# Fitting a minibinder to an efflux pump adaptor domain

How can a small protein grip a surface that mixes exposed backbone, greasy side chains and charges of both signs? Backbone groups need hydrogen bonds to replace those with water, nonpolar groups need cover, and charges need compatible neighbors. The target posing this problem is an RND efflux pump membrane fusion protein barrel-sandwich domain-containing protein from Pseudomonadota.

Target sequence: MDLDTGARDVVVSRDALIRYPDGRITVWVVQNDGDKTSVTERRVEIGLAFDGLVQVLSGLKEGERVVVRGNESLREGQAVQLAS

Starting binder, 75 residues: SDEILFEMRAKVDKKGNLYFEITIDENGKKRKYKLYANDPDLEAKLKKIFEDYSESTFEMFLFLIKIRKKRFLQQ

In silico complex, binder last:
């Protein structure tokens, strides 16, 4: 069995980030609940930013996806349709 | 909606060789790639992995790989 060093780098589009006046930074995380897909807002910490990309230091679990486009009008628990 | 996430994990094989697993998740479709840190073609292979994405995506991952290689060699 190979050793996982624990070093994990997660990178997302800058467009996924929502910045609040109080300094909170969030993303909309895609949730799968059986046959339905919805979104939940998640606080994240960010790191290195390079052009249109940003490193996420915490707040995203393995396998989670974030909404990049259309995130300005989302609401907690809102149903979304997967891109084809 | 478009959902995309890039992930990289650093691992060590049974022979002690550092390698990187890169996962590109586009709307739930995952592609996985494996790159050894000591591969003389590492940069070319990394560029191939990100050929359909921006040059900045390639450059960011090359930077992160260099950091992880440096930290590994300092142990």
């Amino acid at each position: 069995m190979d050793l996982d060093t624990g070093a994990r780098d997660v990178v997302v589009s800058r467009d996924a980030l929502i910045r609040y006046p109080d300094g909170r930074i969030t993303v909309w995380v895609v949730q799968n609940d059986g046959d339905k897909t919805s979104v939940t807002e998640r606080r994240v910490e960010i790191g290195l930013a390079f052009d249109g990309l940003v490193q996420v230091l915490s707040g995203l679990k393995e396998g989670e996806r974030v909404v990049v486009r259309g995130n300005e009008s989302l609401r907690e628990g809102q149903a979304v349709q997967l891109a084809s | 909606s478009d959902e995309i996430l890039f992930e990289m994990r650093a691992k060590v094989d049974k022979k002690g060789n550092l390698y990187f697993e890169i996962t590109i998740d586009e709307n739930g479709k995952k592609r996985k790639y494996k790159l050894y840190a000591n591969d003389p073609d590492l940069e070319a292979k990394l560029k191939k992995i990100f050929e359909d994405y921006s040059e900045s995506t390639f450059e960011m991952f090359l930077f992160l790989i260099k950091i992880r290689k440096k930290r590994f060699l300092q142990q």

Every structure and outcome here comes from computational prediction, and none is measured.

The binder lays its first strand along the target's N-terminal stretch and rests its second helix on a patch around the target's Phe50. Each round makes a mutation in the baseline, the best binder so far.

## 1. Phenylalanine in place of Met60

If phenylalanine in place of Met60 is the only change, does binding stay the same? Yes, it is predicted to stay about the same, so the baseline keeps methionine.

From the second helix, both side chains cover the target's Val11, Leu48, Phe50 and Leu53, though only methionine reaches its Gln55. This nonpolar patch seems to accept either shape.

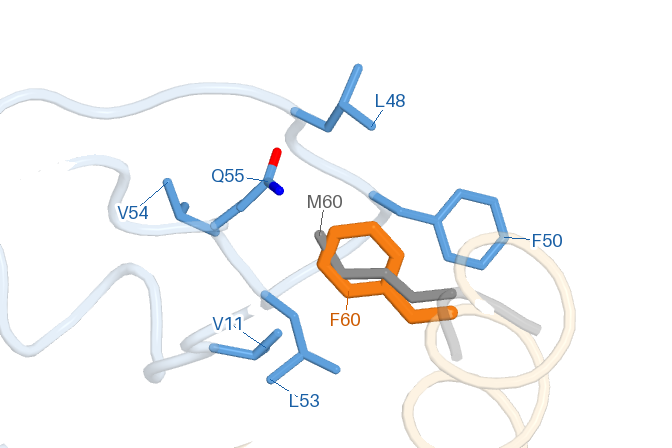
Phenylalanine (orange) in place of binder Met60 (gray), with target Val11, Leu48, Phe50 and Leu53 in blue. The close-ups each come from a single predicted structure, whose polar contacts are dashed; the description keeps to bonds found in a majority of the models.

## 2. Isoleucine in place of Asp25

What would you expect isoleucine in place of Asp25 to do to binding? It is predicted to strengthen it, and Ile25 joins the baseline.

This second-strand position trades contact with target Arg65 for contact with target Gly63. A nonpolar group may settle against that loop more easily than a carboxylate, which is costly to strip of water.

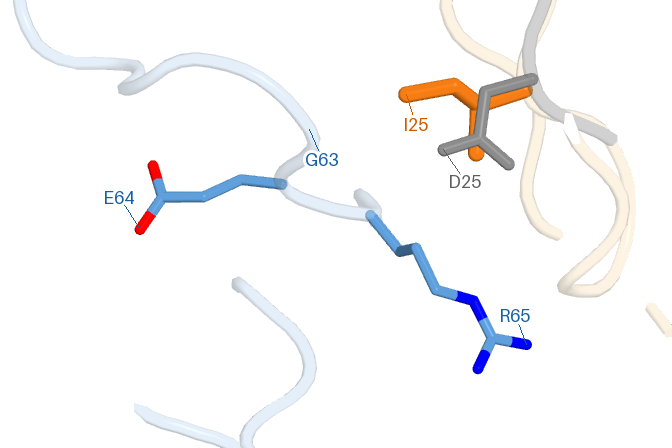
Isoleucine in place of binder Asp25, with target Gly63, Glu64 and Arg65.

## 3. Asparagine in place of Glu7

Does asparagine in place of Glu7 leave affinity intact? No, predicted affinity drops, and glutamate stays.

On the binder's first strand, Glu7 forms a salt bridge with target Arg8 while lying near the like charge of target Glu62. Asparagine gives up Arg8 and hydrogen-bonds to Glu62, apparently an unfavorable trade overall.

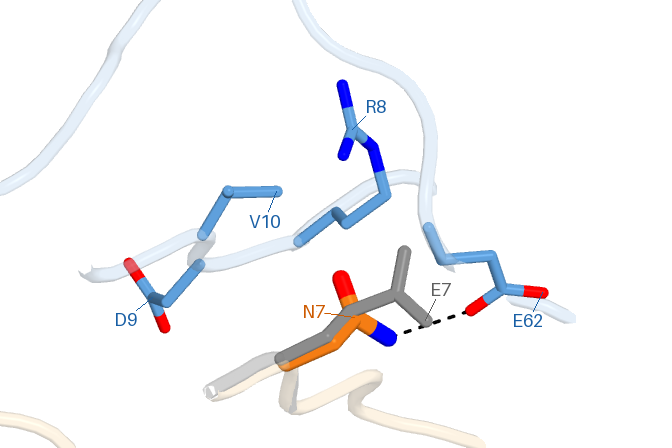
Asparagine in place of binder Glu7, with target Arg8 and Glu62.

## 4. Aspartate in place of Glu7

With aspartate in place of Glu7 as the sole difference, would binding hold steady? Yes, modelled binding is about the same, and the baseline stands.

The shorter acid keeps the salt bridge to target Arg8 and no longer sits close to target Glu62. Easing that repulsion brings no evident benefit.

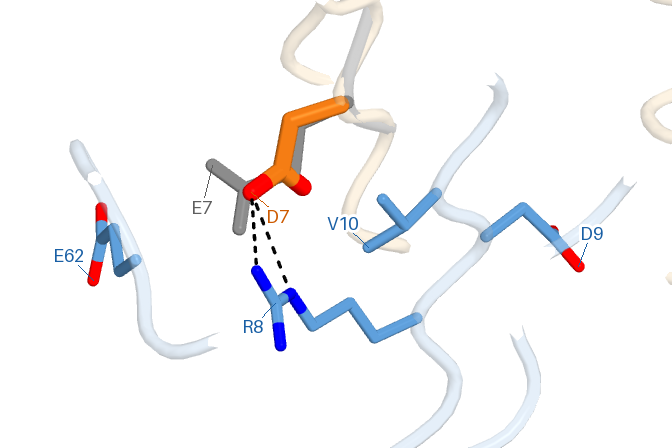
Aspartate in place of binder Glu7, with target Arg8 and Glu62.

## 5. Serine in place of Glu7

What, if anything, should serine in place of Glu7 do to binding? Probably nothing, by the prediction, so Glu7 remains.

Serine leaves target Arg8 and touches target Val10 and Glu62. Binder Arg9 also settles against that glutamate, while binder Lys11 leaves target Asp4. The salt bridge from position 7 thus looks dispensable, and the contacts do not explain why asparagine fares worse.

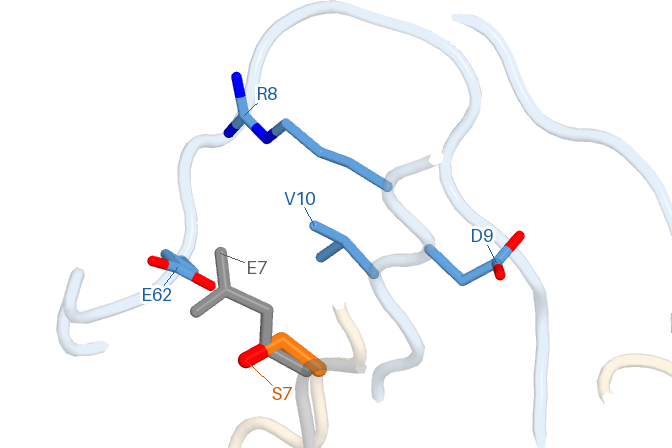
Serine in place of binder Glu7, with target Arg8, Val10 and Glu62.

## 6. Phenylalanine in place of Met60, with Ile25

Does phenylalanine in place of Met60 leave affinity unchanged now that the binder carries Ile25? No, predicted affinity rises, and Phe60 enters the baseline.

Again the ring covers target Val11, Leu48, Phe50 and Leu53 and gives up Gln55. A rigid aromatic group may suit this patch, but the contacts do not reveal why it helps only in this background.

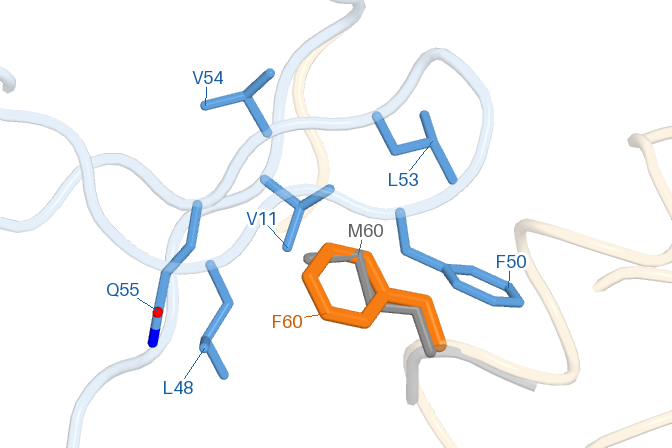
Phenylalanine in place of binder Met60, with target Val11, Leu48, Phe50 and Leu53.

## 7. Lysine in place of Glu3

If lysine in place of Glu3 is the only change, is binding the same? No, computed binding falls sharply, and glutamate is kept.

This binder loop residue forms a salt bridge with target Arg65 and leans on target Leu82. Lysine merely grazes target Val66 and Val68. Binder Asp2 also loses its backbone hydrogen bond to that Val68, and binder Glu59 leaves target Phe50. Repulsion from the arginine plausibly displaces the loop.

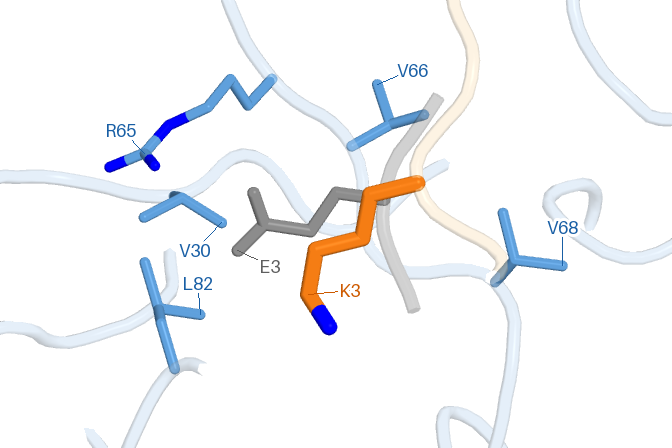
Lysine in place of binder Glu3, with target Arg65, Val66, Val68 and Leu82.

## 8. Phenylalanine in place of Leu64

How would you expect phenylalanine in place of Leu64 to affect binding? It is predicted to weaken it greatly, so leucine stays.

Leucine, on the second helix, rests against target Asp9. With phenylalanine, the binder cannot be placed reliably on the target. The ring may be too bulky, though there are no trustworthy new contacts to confirm this.

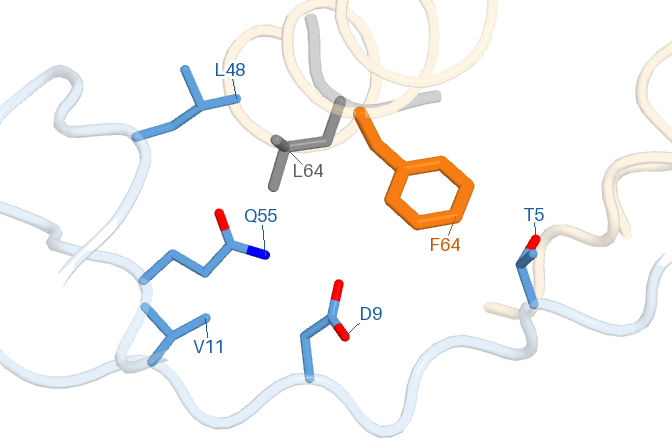
Phenylalanine in place of binder Leu64, with target Asp9, Val11 and Leu48.

## 9. Glutamine in place of Arg9

Is affinity preserved with glutamine in place of Arg9? No, it drops in the prediction, and arginine remains.

From the first strand, arginine bridges to the target's Asp4 and Glu62, despite the nearby positive charge of target Arg8. Neutral glutamine keeps only the Arg8 contact. Binder Lys11 also leaves target Asp4, while binder Glu7 meets target Glu62. The lost salt bridges are the likely cost.

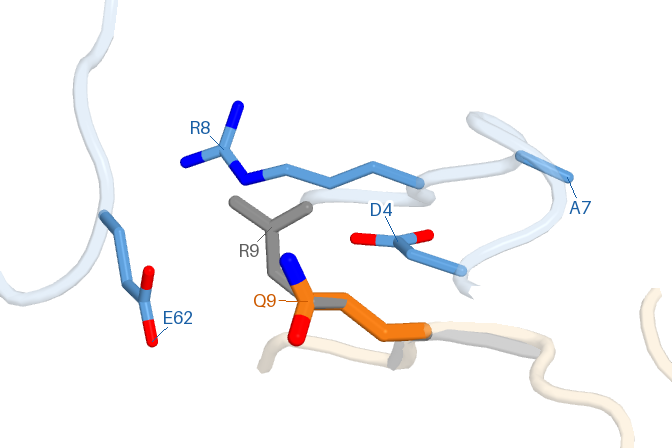
Glutamine in place of binder Arg9, with target Asp4, Arg8 and Glu62.

## 10. Tyrosine in place of Phe6

Would binding stay the same with only tyrosine in place of Phe6? No, it is expected to decrease, and the baseline keeps phenylalanine.

Both first-strand residues pair their backbone with target Val11 and lie against it, so the contacts leave the result unexplained. The added hydroxyl may be awkward to bury in nonpolar surroundings.

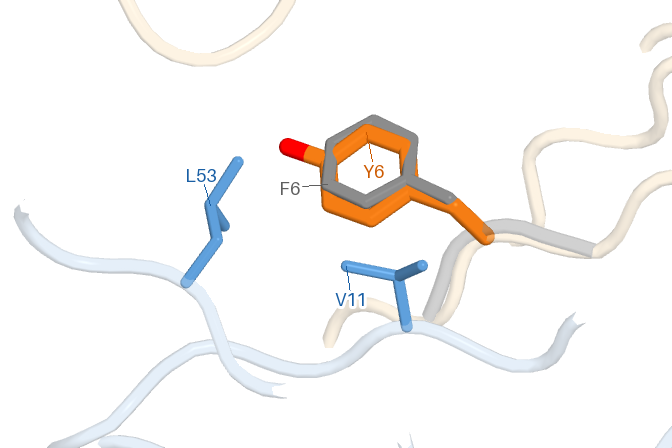
Tyrosine in place of binder Phe6, with target Val11 and Leu53.

## 11. Tyrosine in place of Ile4

What is tyrosine in place of Ile4 likely to do to binding? The prediction is that it weakens it, so the mutation is dropped.

Isoleucine begins the first strand with a backbone hydrogen bond to target Val66. Tyrosine loses that bond and lies against target Ser13 and Val68, while binder Asp2 gains packing with target Arg69. Accommodating the ring may pull the backbone out of line.

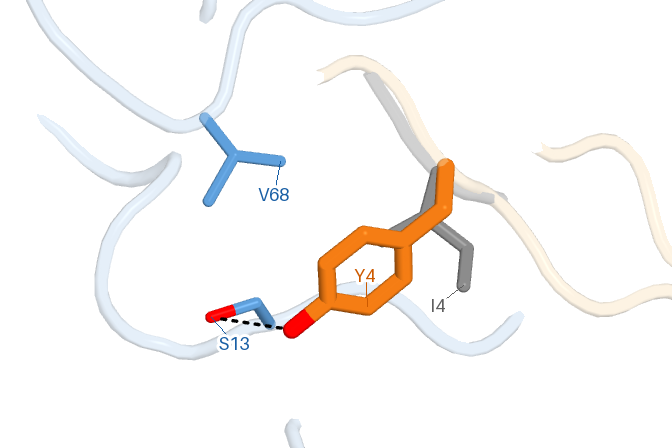
Tyrosine in place of binder Ile4, with target Ser13 and Val68.

## 12. Lysine in place of Arg9

Does lysine in place of Arg9 leave affinity intact? No, modelled affinity falls, and arginine is retained.

Lysine touches target Arg8 and keeps the salt bridge to target Glu62, but misses target Asp4. Elsewhere, the binder's Asp2 and Ile25 gain packing with the target's Arg69 and Arg65 respectively, and binder Glu59 leaves target Phe50. Charge alone seems insufficient, perhaps because spanning both acids takes arginine's broad guanidinium group.

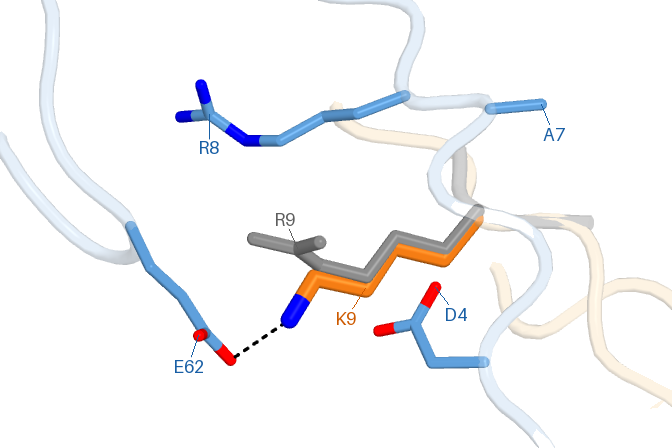
Lysine in place of binder Arg9, with target Asp4, Arg8 and Glu62.

## 13. Proline in place of Phe6

If proline in place of Phe6 is the only difference, does binding hold? No, predicted binding is far weaker, and Phe6 stays.

No dependable arrangement of the complex emerges. Phenylalanine meets target Val11 with both ring and backbone, whereas proline lacks the aromatic ring and the amide hydrogen, and probably disrupts strand pairing.

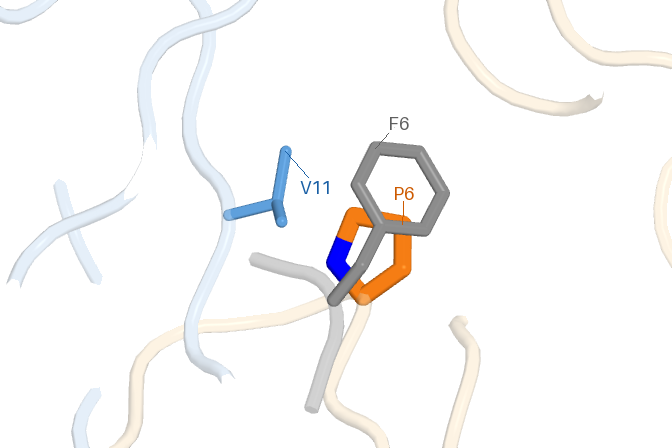
Proline in place of binder Phe6, laid onto the earlier design's pose, with target Val11.

## 14. Asparagine in place of Tyr19

What would you expect from asparagine in place of Tyr19? Probably no change in computed binding, so the baseline keeps tyrosine.

On the second strand, tyrosine hydrogen-bonds to target Asp2 and rests against it, while asparagine keeps just the bond. Binder Lys11 shifts from target Asp4 to target Asp2, and binder Lys34 gains a salt bridge there, which may offset the missing ring.

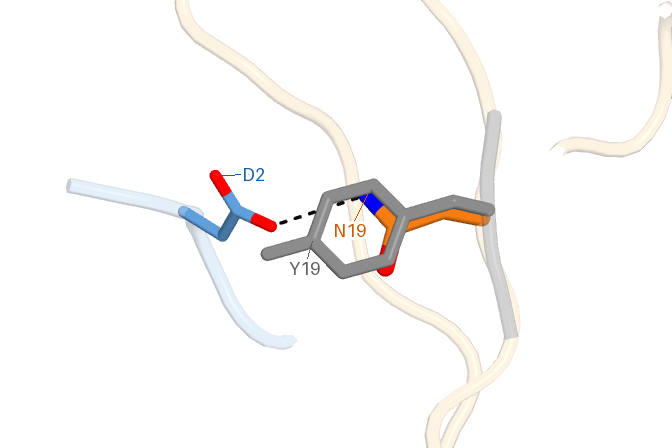
Asparagine in place of binder Tyr19, with target Asp2.

## 15. Tyrosine in place of Leu64

Is affinity intact with tyrosine in place of Leu64? No, predicted affinity drops steeply, and leucine remains.

Where leucine sits against target Asp9, tyrosine leaves the binder's whole placement uncertain. Phenylalanine behaves alike, which suggests that the trouble lies in ring size or shape more than in the hydroxyl.

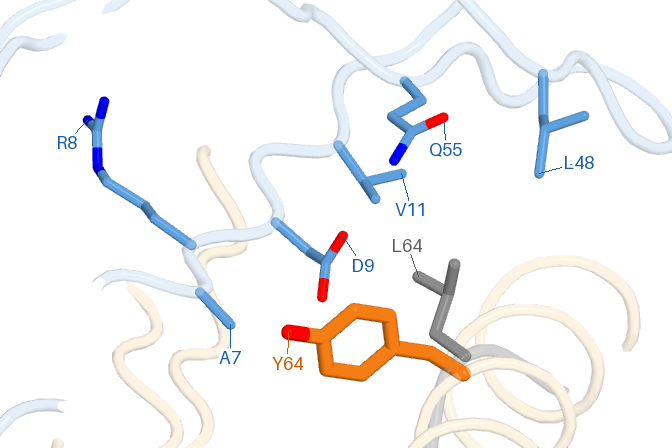
Tyrosine in place of binder Leu64, laid onto the earlier design's pose, with target Asp9, Val11 and Leu48.

## 16. Leucine in place of Ile4

With leucine in place of Ile4 as the only change, is binding the same? No, it is predicted to increase, and Leu4 joins the baseline.

Leucine keeps the backbone hydrogen bond to target Val66 and adds contact with target Val68, while binder Leu5 now reaches that Val66. Moving the side chain's branch outward seems to improve packing without disturbing the backbone.

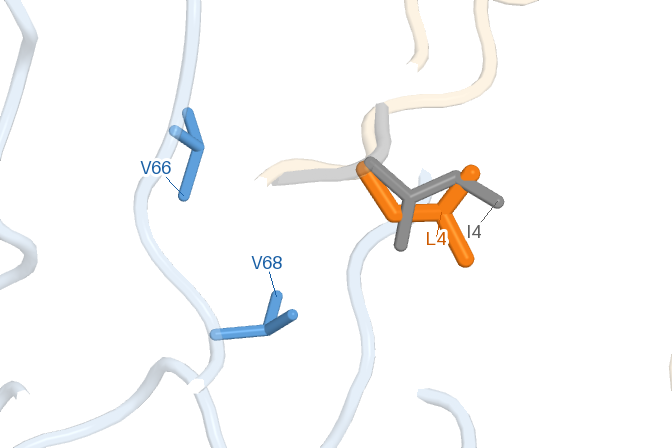
Leucine in place of binder Ile4, with target Val66 and Val68.

## 17. Glutamine in place of Phe6

What should glutamine in place of Phe6 do to binding? It is expected to weaken it severely, so phenylalanine is kept.

The backbone bond to target Val11 survives, but the side-chain packing goes. Binder Leu4 leaves target Val68, and binder Leu5 moves from the target's Val12 and Val66 to its Gly63 and Glu64. The ring appears to help seat this whole stretch.

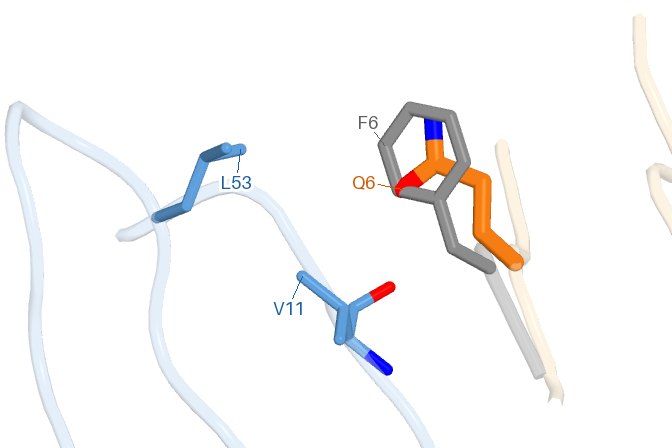
Glutamine in place of binder Phe6, with target Val11 and Leu53.

## What this target wants from a binder

The best design carries leucine in place of Ile4, isoleucine in place of Asp25 and phenylalanine in place of Met60. Its predicted binding is far better than the starting binder's, and its interface is modelled with confidence.

Final sequence: SDELLFEMRAKVDKKGNLYFEITIIENGKKRKYKLYANDPDLEAKLKKIFEDYSESTFEFFLFLIKIRKKRFLQQ

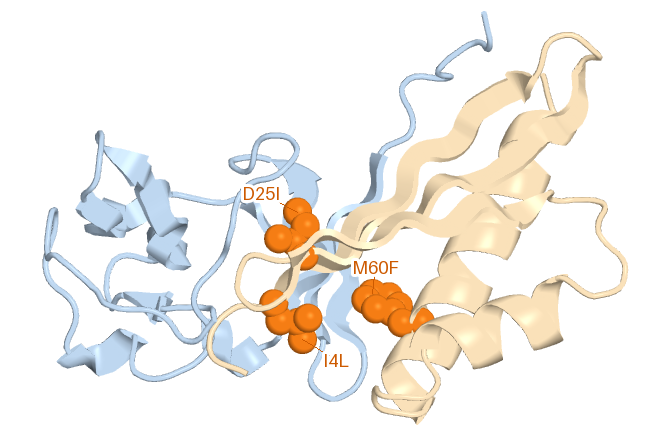
The final complex, with the target pale blue, the binder pale orange and the side chains that differ from the start as orange spheres.

The predictions favor a binder that pairs its backbone with the target through positions 2, 4, 6, 8, 10 and 12. Nonpolar side chains support that pairing: leucine at 4 against target Val68, phenylalanine at 6 against target Val11, and isoleucine at 25 beside target Gly63. With that isoleucine present, phenylalanine at 60 is preferred over the patch around target Phe50.

They also favor glutamate at binder position 3, facing target Arg65, and arginine at 9, spanning target Asp4 and Glu62. Binder position 7 tolerates aspartate or serine, though not asparagine, and position 19 accepts asparagine.

The changes to avoid most, by these predictions, are lysine at 3, proline or glutamine at 6, and aromatic rings in place of leucine at 64. Tyrosine at 4 or 6 and glutamine or lysine at 9 are also unfavorable.